A nanobody against an AbrB/MazE/SpoVT family protein

Our target is an AbrB/MazE/SpoVT family DNA-binding domain-containing protein from Salipaludibacillus agaradhaerens, and we start with a 115-residue nanobody that sits against its strands, its loops and a helix. Every structure here is a computed model of the pair, and every binding outcome is a prediction drawn from such models, with nothing measured.

Target sequence: MENAHHLTLINTHLTCTFSRHQTVRLPYELRKKLPFLQRESVSVIFGDNQHEIKIVRPGPESYHNEMSVNKNGTIRIPSEIKKFMSIKEGDVLSIFLFHNHEGLVLYRC

Starting nanobody: QVQLVESGGALVQPGGSLRLSCAASGFTVSSKAMRWYRQAPGKEREWVAGMAGGSDRTSYEDSVKGRFTISRDDARNTVYLQMNSLKPEDTAVYYCNVYVGRLYWGQGTQVTVSS

Modelled complex:
Amino acid sequence: MENAHHLTLINTHLTCTFSRHQTVRLPYELRKKLPFLQRESVSVIFGDNQHEIKIVRPGPESYHNEMSVNKNGTIRIPSEIKKFMSIKEGDVLSIFLFHNHEGLVLYRC
Amino acid sequence: QVQLVESGGALVQPGGSLRLSCAASGFTVSSKAMRWYRQAPGKEREWVAGMAGGSDRTSYEDSVKGRFTISRDDARNTVYLQMNSLKPEDTAVYYCNVYVGRLYWGQGTQVTVSS
Repeated sequence: MENAHHLTLINTHLTCTFSRHQTVRLPYELRKKLPFLQRESVSVIFGDNQHEIKIVRPGPESYHNEMSVNKNGTIRIPSEIKKFMSIKEGDVLSIFLFHNHEGLVLYRC
Repeated sequence: QVQLVESGGALVQPGGSLRLSCAASGFTVSSKAMRWYRQAPGKEREWVAGMAGGSDRTSYEDSVKGRFTISRDDARNTVYLQMNSLKPEDTAVYYCNVYVGRLYWGQGTQVTVSS
């Protein structure tokens, strides 16, 4: 059941790691070719379950979910998401892409 | 199509209780992560509680843990926030929230805790 998103998403075959500073760094090769990641910020929100984080275009409805993307592709993960997923330093997240290229799912096995 | 409608906000005295409701349409609440947020005047909207899709896993902001309980009724497609031992600092507009292709928010319901 958790794999249903993997069947409808594009597997990038890339990963990122959750740091001790509550951040992830998106690989340059991914960020360079996806326009929504070249913005100053993204919306970082809960996935549908405790294994996923969604990263999408910010909009007027983003509010506190809007996070800066620094120039090396680093994004802070909101504390509520860390708590909900029980994610910790060193966890590796697989990166999946929406078919429309307007969002990502970070998945922890 | 996706719609969230909060209700149940009221004026209550400190120590009182309220139950908020978030009636959802256009999606099935049990399949999505559902969340409660609140916003006090002049402050940023802050997360209060969340419930996972596909399970009963819940989590809470530290300041409400032990006092607030999120739950859902799948037959009514509704999410609840039971708020006990209310304090003046709980005064805010409360919103429910879901992601279904994009973020959706309800219009909010006002909770005022005052003597």

Numbering runs sequentially along each chain, without an antibody scheme. The nanobody's CDR1 meets the target's Phe46 and Asp48, CDR2 lies against Asp48, Gln50 and Phe84, and CDR3 rests on Ile45, Lys54, Val56 and Glu61. The framework joins in too, reaching the target's Tyr63, His64, Glu80 and Lys83. All mutations are in the nanobody, and each variant is built on the running best and compared with it.

1. We begin with Ala52Asn, and the call is that predicted binding goes down. Ala52, in CDR2, packs against the target's Phe84. The variant cannot be placed with confidence, so its contacts are unknown, but a larger, polar amide may fit poorly beside that ring.

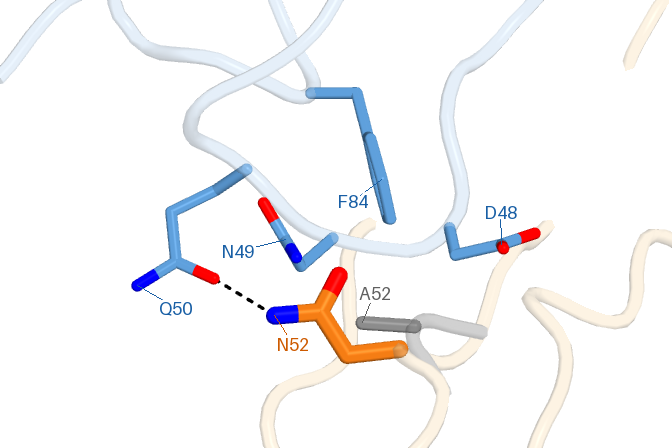
Ala52Asn near the target's Asp48, Asn49 and Phe84, with the old side chain gray, the new one orange and target residues blue. Only one of the repeated predictions is pictured each time, with dashes for its possible hydrogen bonds; the description keeps to bonds found in a majority of the models.

2. Swapping in Gly50Met and Ala52Val is expected to leave a weaker binder. In CDR2, Gly50 only grazes the target's Phe84, while Ala52 rests on it. Again no reliable pose emerges. Crowding is plausible, since both side chains grow, though we cannot blame either alone.

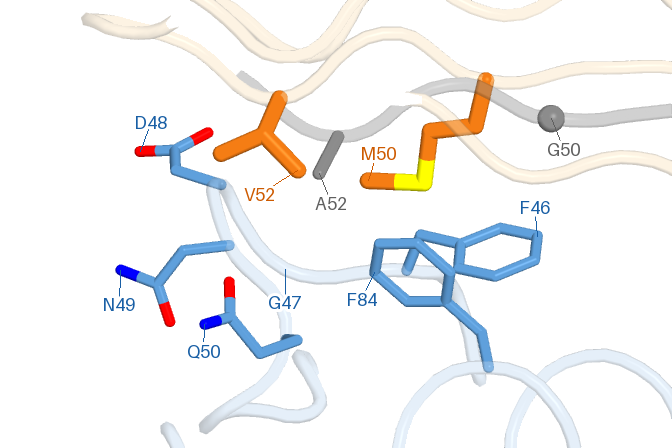
Gly50Met and Ala52Val with the target's Phe46, Asp48 and Phe84.

3. Under Arg57Ile, modelled binding is impaired. This CDR2 arginine lies against the target's Gln50 and hydrogen bonds to Ser86 and the backbone of Phe84. The variant's placement is uncertain, but an isoleucine side chain cannot form hydrogen bonds, which may be the cost. The starting design remains the running best.

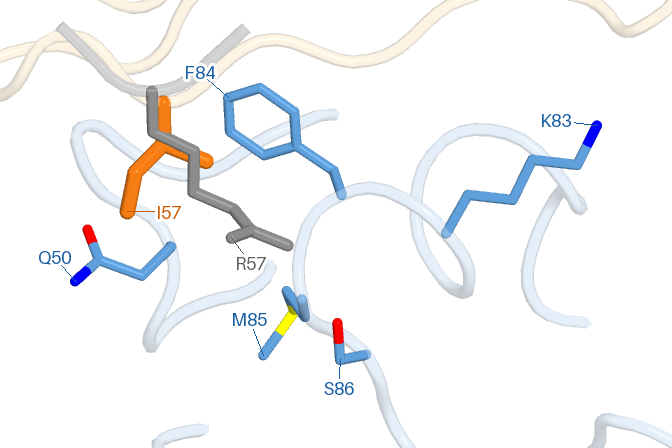
Arg57Ile beside the target's Gln50, Phe84 and Ser86.

4. Tyr99Ile is predicted to reduce affinity, by a large margin. Tyr99, in CDR3, covers the target's strand residues Ile45, Lys54 and Val56. We have no dependable pose for the variant, but a short, branched side chain probably cannot span what the broad ring does. Tyrosine stays.

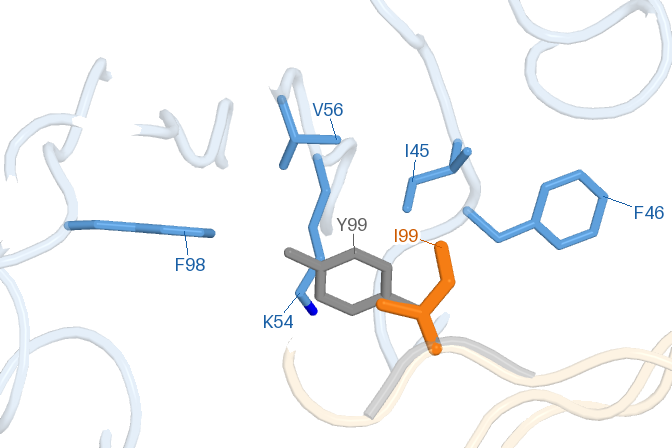
Tyr99Ile, laid onto the earlier design's pose, with the target's Ile45, Lys54 and Val56.

5. With Arg57His and Leu103Glu, the predicted complex is far tighter than with the running best. His57 loses the bond to the target's Ser86, keeps the Gln50 contact and the bond to Phe84's backbone, and now packs on Phe84 as well. In CDR3, position 103 trades packing on the target's Ile45 and Glu61 for a hydrogen bond to Asn65. The nanobody's Ala52 also gains contact with the target's Asn49. We cannot yet divide the credit, and both mutations go forward in the new running best.

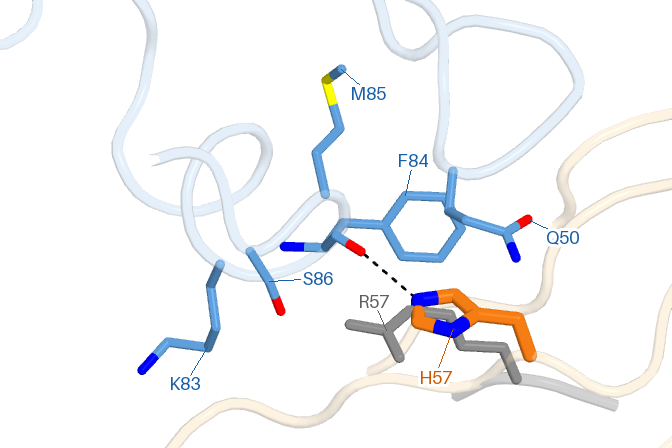
Arg57His beside the target's Gln50, Phe84 and Ser86.

6. For Thr28Lys with Ser59Gln, the computed call is that binding stays flat. Position 28, in CDR1, has no lasting contact either way. In CDR2, Gln59 keeps serine's contact with the target's Phe84 and extends to Lys83, without evident benefit. Neither mutation is kept.

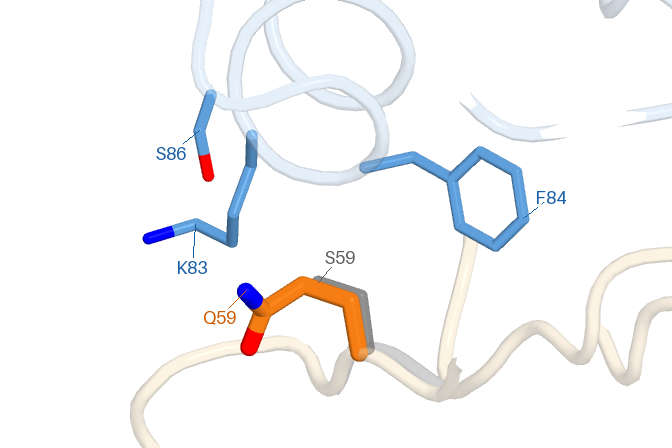
Ser59Gln near the target's Lys83 and Phe84.

7. Putting in Lys32Ile should, by prediction, leave an equally good binder. Lys32, in CDR1, forms a salt bridge with the target's Asp48, which isoleucine merely brushes. The bridge seems dispensable, perhaps because water competes for both charges. With nothing gained, lysine stays.

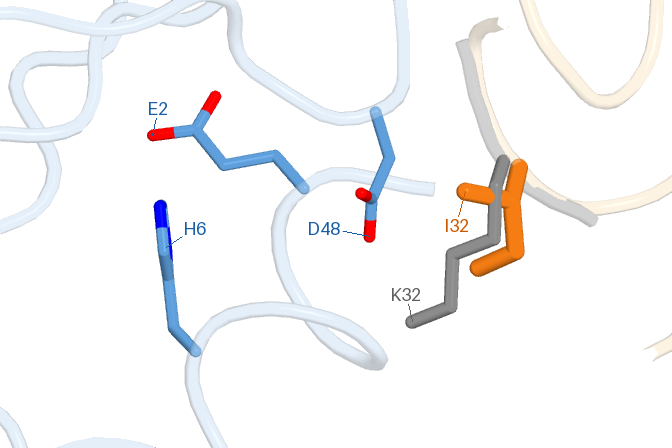
Lys32Ile with the target's Glu2, His6 and Asp48.

8. Under Gly53Arg, predicted binding is preserved. This CDR2 position keeps its backbone hydrogen bond with the target's Asp48, while arginine adds packing on Met1 and Asp48 and a bond to Glu2's backbone. The nanobody's Glu103 picks up the target's Ile45, but Ala33 loses a backbone bond to Asp48. Gains and losses may cancel, and we keep glycine.

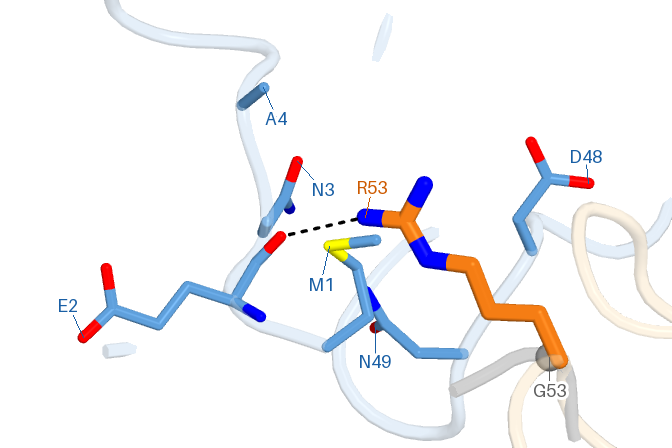
Gly53Arg near the target's Met1, Glu2 and Asp48.

9. His57Gln comes out as strongly affinity-reducing in the predictions. Glutamine still bonds to the backbone of the target's Phe84 and even adds a hydrogen bond to Gln50. However, packing on Phe84 disappears, as does the contact between the nanobody's Ala52 and the target's Asn49. This single change suggests that histidine's flat ring matters more than an extra hydrogen bond, so His57 stays.

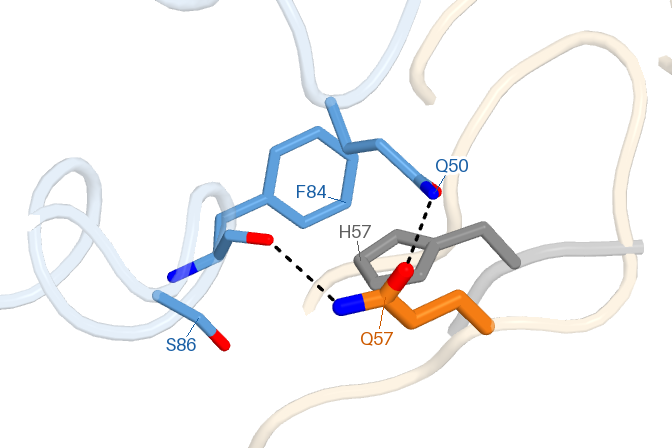
His57Gln beside the target's Gln50, Phe84 and Ser86.

10. The complex bearing Gly50Ala is modelled as tighter than with the running best. Where glycine hardly reaches the target's Phe84, alanine packs against both Phe46 and Phe84. One methyl group apparently fills a small hydrophobic gap between the rings, where the earlier methionine may have been too much. This becomes the running best.

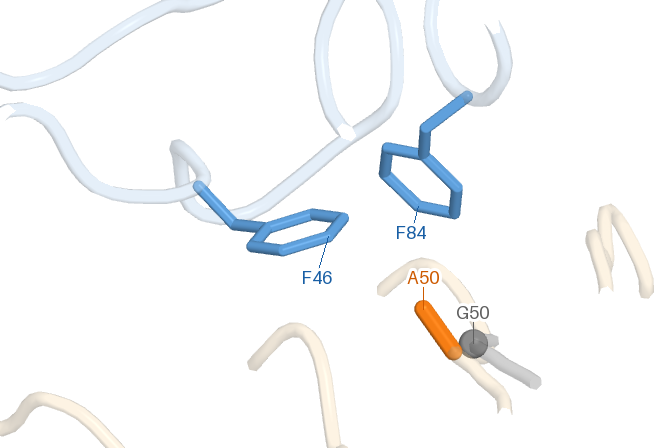
Gly50Ala with the target's Phe46 and Phe84.

11. Now take Ala50Gly with His57Tyr: the call is that predicted binding falls. Tyrosine keeps histidine's contacts with the target's Gln50 and Phe84, but glycine gives up the packing we just gained, and the nanobody's Ala52 also loses Phe84. Removing the methyl could explain the drop, so tyrosine's own effect is unresolved. Neither is kept.

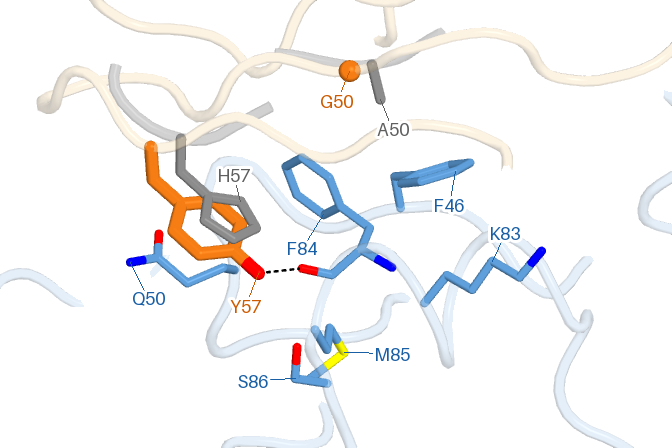
Ala50Gly and His57Tyr with the target's Phe46, Gln50 and Phe84.

12. Swapping in Gly101Glu leaves the expected strength of binding about the same. Neither residue at this CDR3 position holds a steady contact with the target, so the new charge presumably has no partner. Glycine stays.

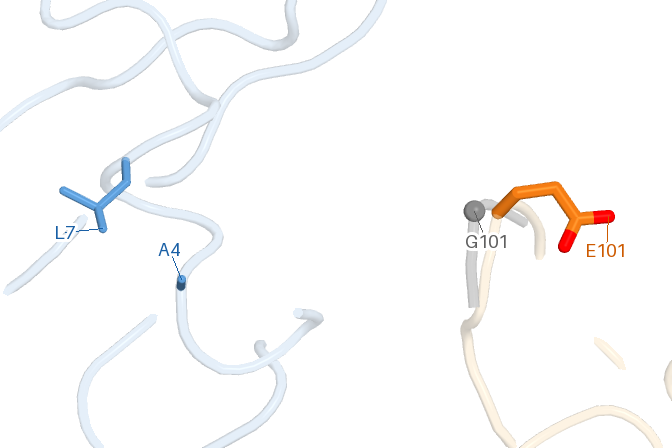
Gly101Glu with the target's Ala4 and Leu7.

13. With Gly26Ile, computed binding is maintained. This CDR1 position makes no persistent contact before or after, so the added hydrophobic surface seems to find nothing to cover. The running best is unchanged.

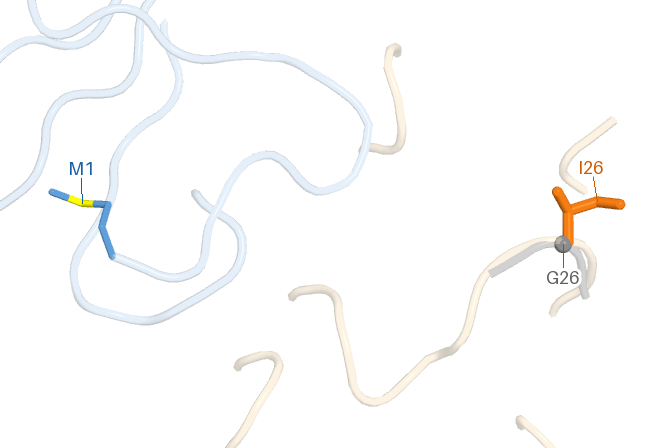
Gly26Ile with the target's Met1.

14. Arg35Lys is predicted to enhance affinity. Both residues, in CDR1, pack on the target's Phe46, so the contacts do not explain the gain. Lysine keeps the charge with a slimmer tip, which might fit more easily. We carry it forward in the new running best.

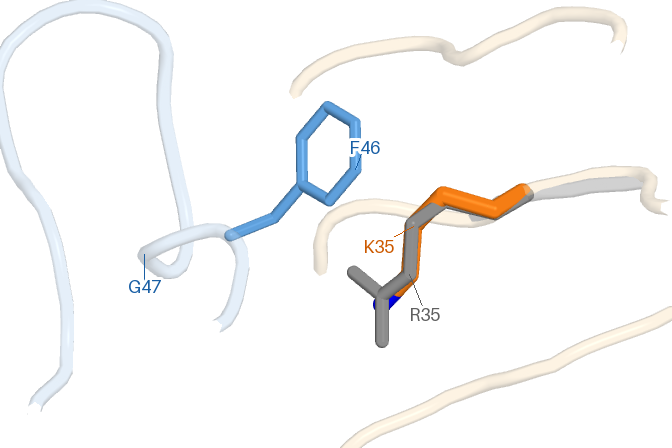
Arg35Lys beside the target's Phe46 and Gly47.

15. With Lys35Val and Glu103Lys, the modelled complex is likely no different from the running best. Valine still packs on the target's Phe46. Glu103 by now only skims the target, whereas Lys103 bonds to the backbone of His64. Elsewhere, the nanobody's Tyr60 gains a backbone hydrogen bond to Lys83, Tyr99 reaches Phe98, and Trp105 shifts its packing from Glu61 to Tyr63. Neither original charge looks essential, though opposing effects could be hidden. We keep neither mutation.

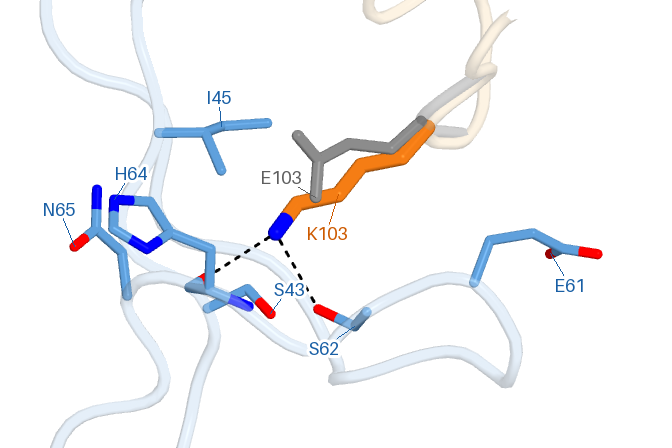
Glu103Lys near the target's Glu61, His64 and Asn65.

16. For Ser31Gly with Lys35His, the call is that predicted binding drops. Position 31, in CDR1, just grazes the target's Asp48 either way. His35 still meets the target's Phe46, but the nanobody's Ala50 loses its contact with that ring. Histidine may disturb this snug patch, although added flexibility from glycine could also contribute. Both are dropped.

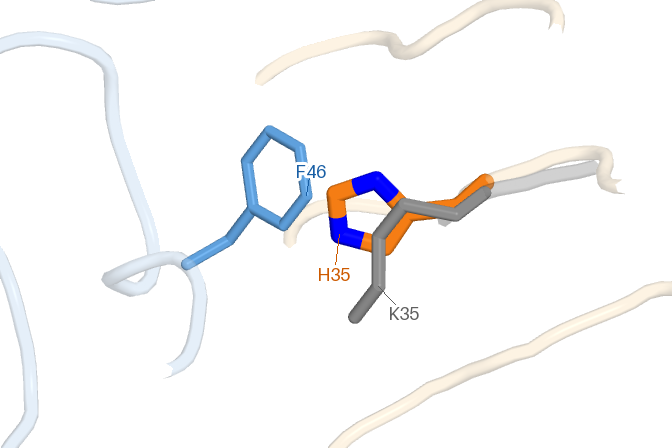
Lys35His beside the target's Phe46.

The best design overall is therefore variant 14, carrying Arg35Lys, Gly50Ala, Arg57His and Leu103Glu. Its interface is modelled with confidence, and it is predicted to bind far better than the starting nanobody.

Final nanobody: QVQLVESGGALVQPGGSLRLSCAASGFTVSSKAMKWYRQAPGKEREWVAAMAGGSDHTSYEDSVKGRFTISRDDARNTVYLQMNSLKPEDTAVYYCNVYVGREYWGQGTQVTVSS

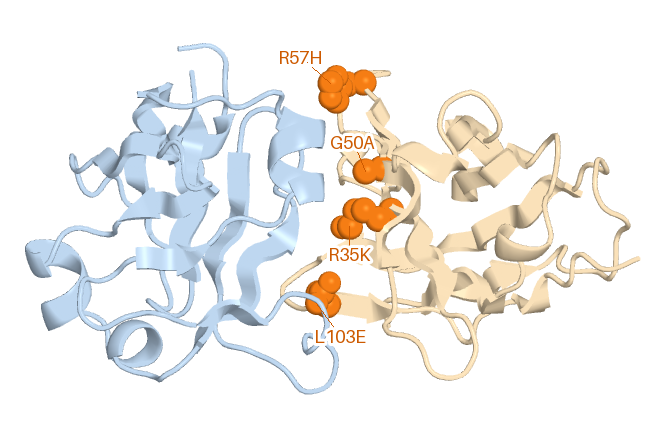
The whole final complex, with the target pale blue, the nanobody pale orange and side chains that differ from the start as orange spheres.

So what does this target want? The predictions favor close packing around its Phe46 and Phe84: alanine at nanobody positions 50 and 52, histidine at 57 for both ring contact and a hydrogen bond, and lysine over arginine at 35, where valine may also serve. They favor tyrosine at 99, spread across the target's Ile45, Lys54 and Val56. The final model also relies on backbone bonds from the nanobody's Ala33 and Gly53 to Asp48, and on the untested framework residues Tyr37, Trp47, Asp62 and Trp105.

Nanobody positions 32 and 103 look tolerant, and the mutations at 26, 28, 53, 59 and 101 bring no predicted gain. The models argue against asparagine at 52, isoleucine or glutamine at 57, isoleucine at 99, and enlarging 50 and 52 together, and they suggest caution with histidine at 35. Above all, they favor a close fit against the target's two phenylalanines over simply adding contacts.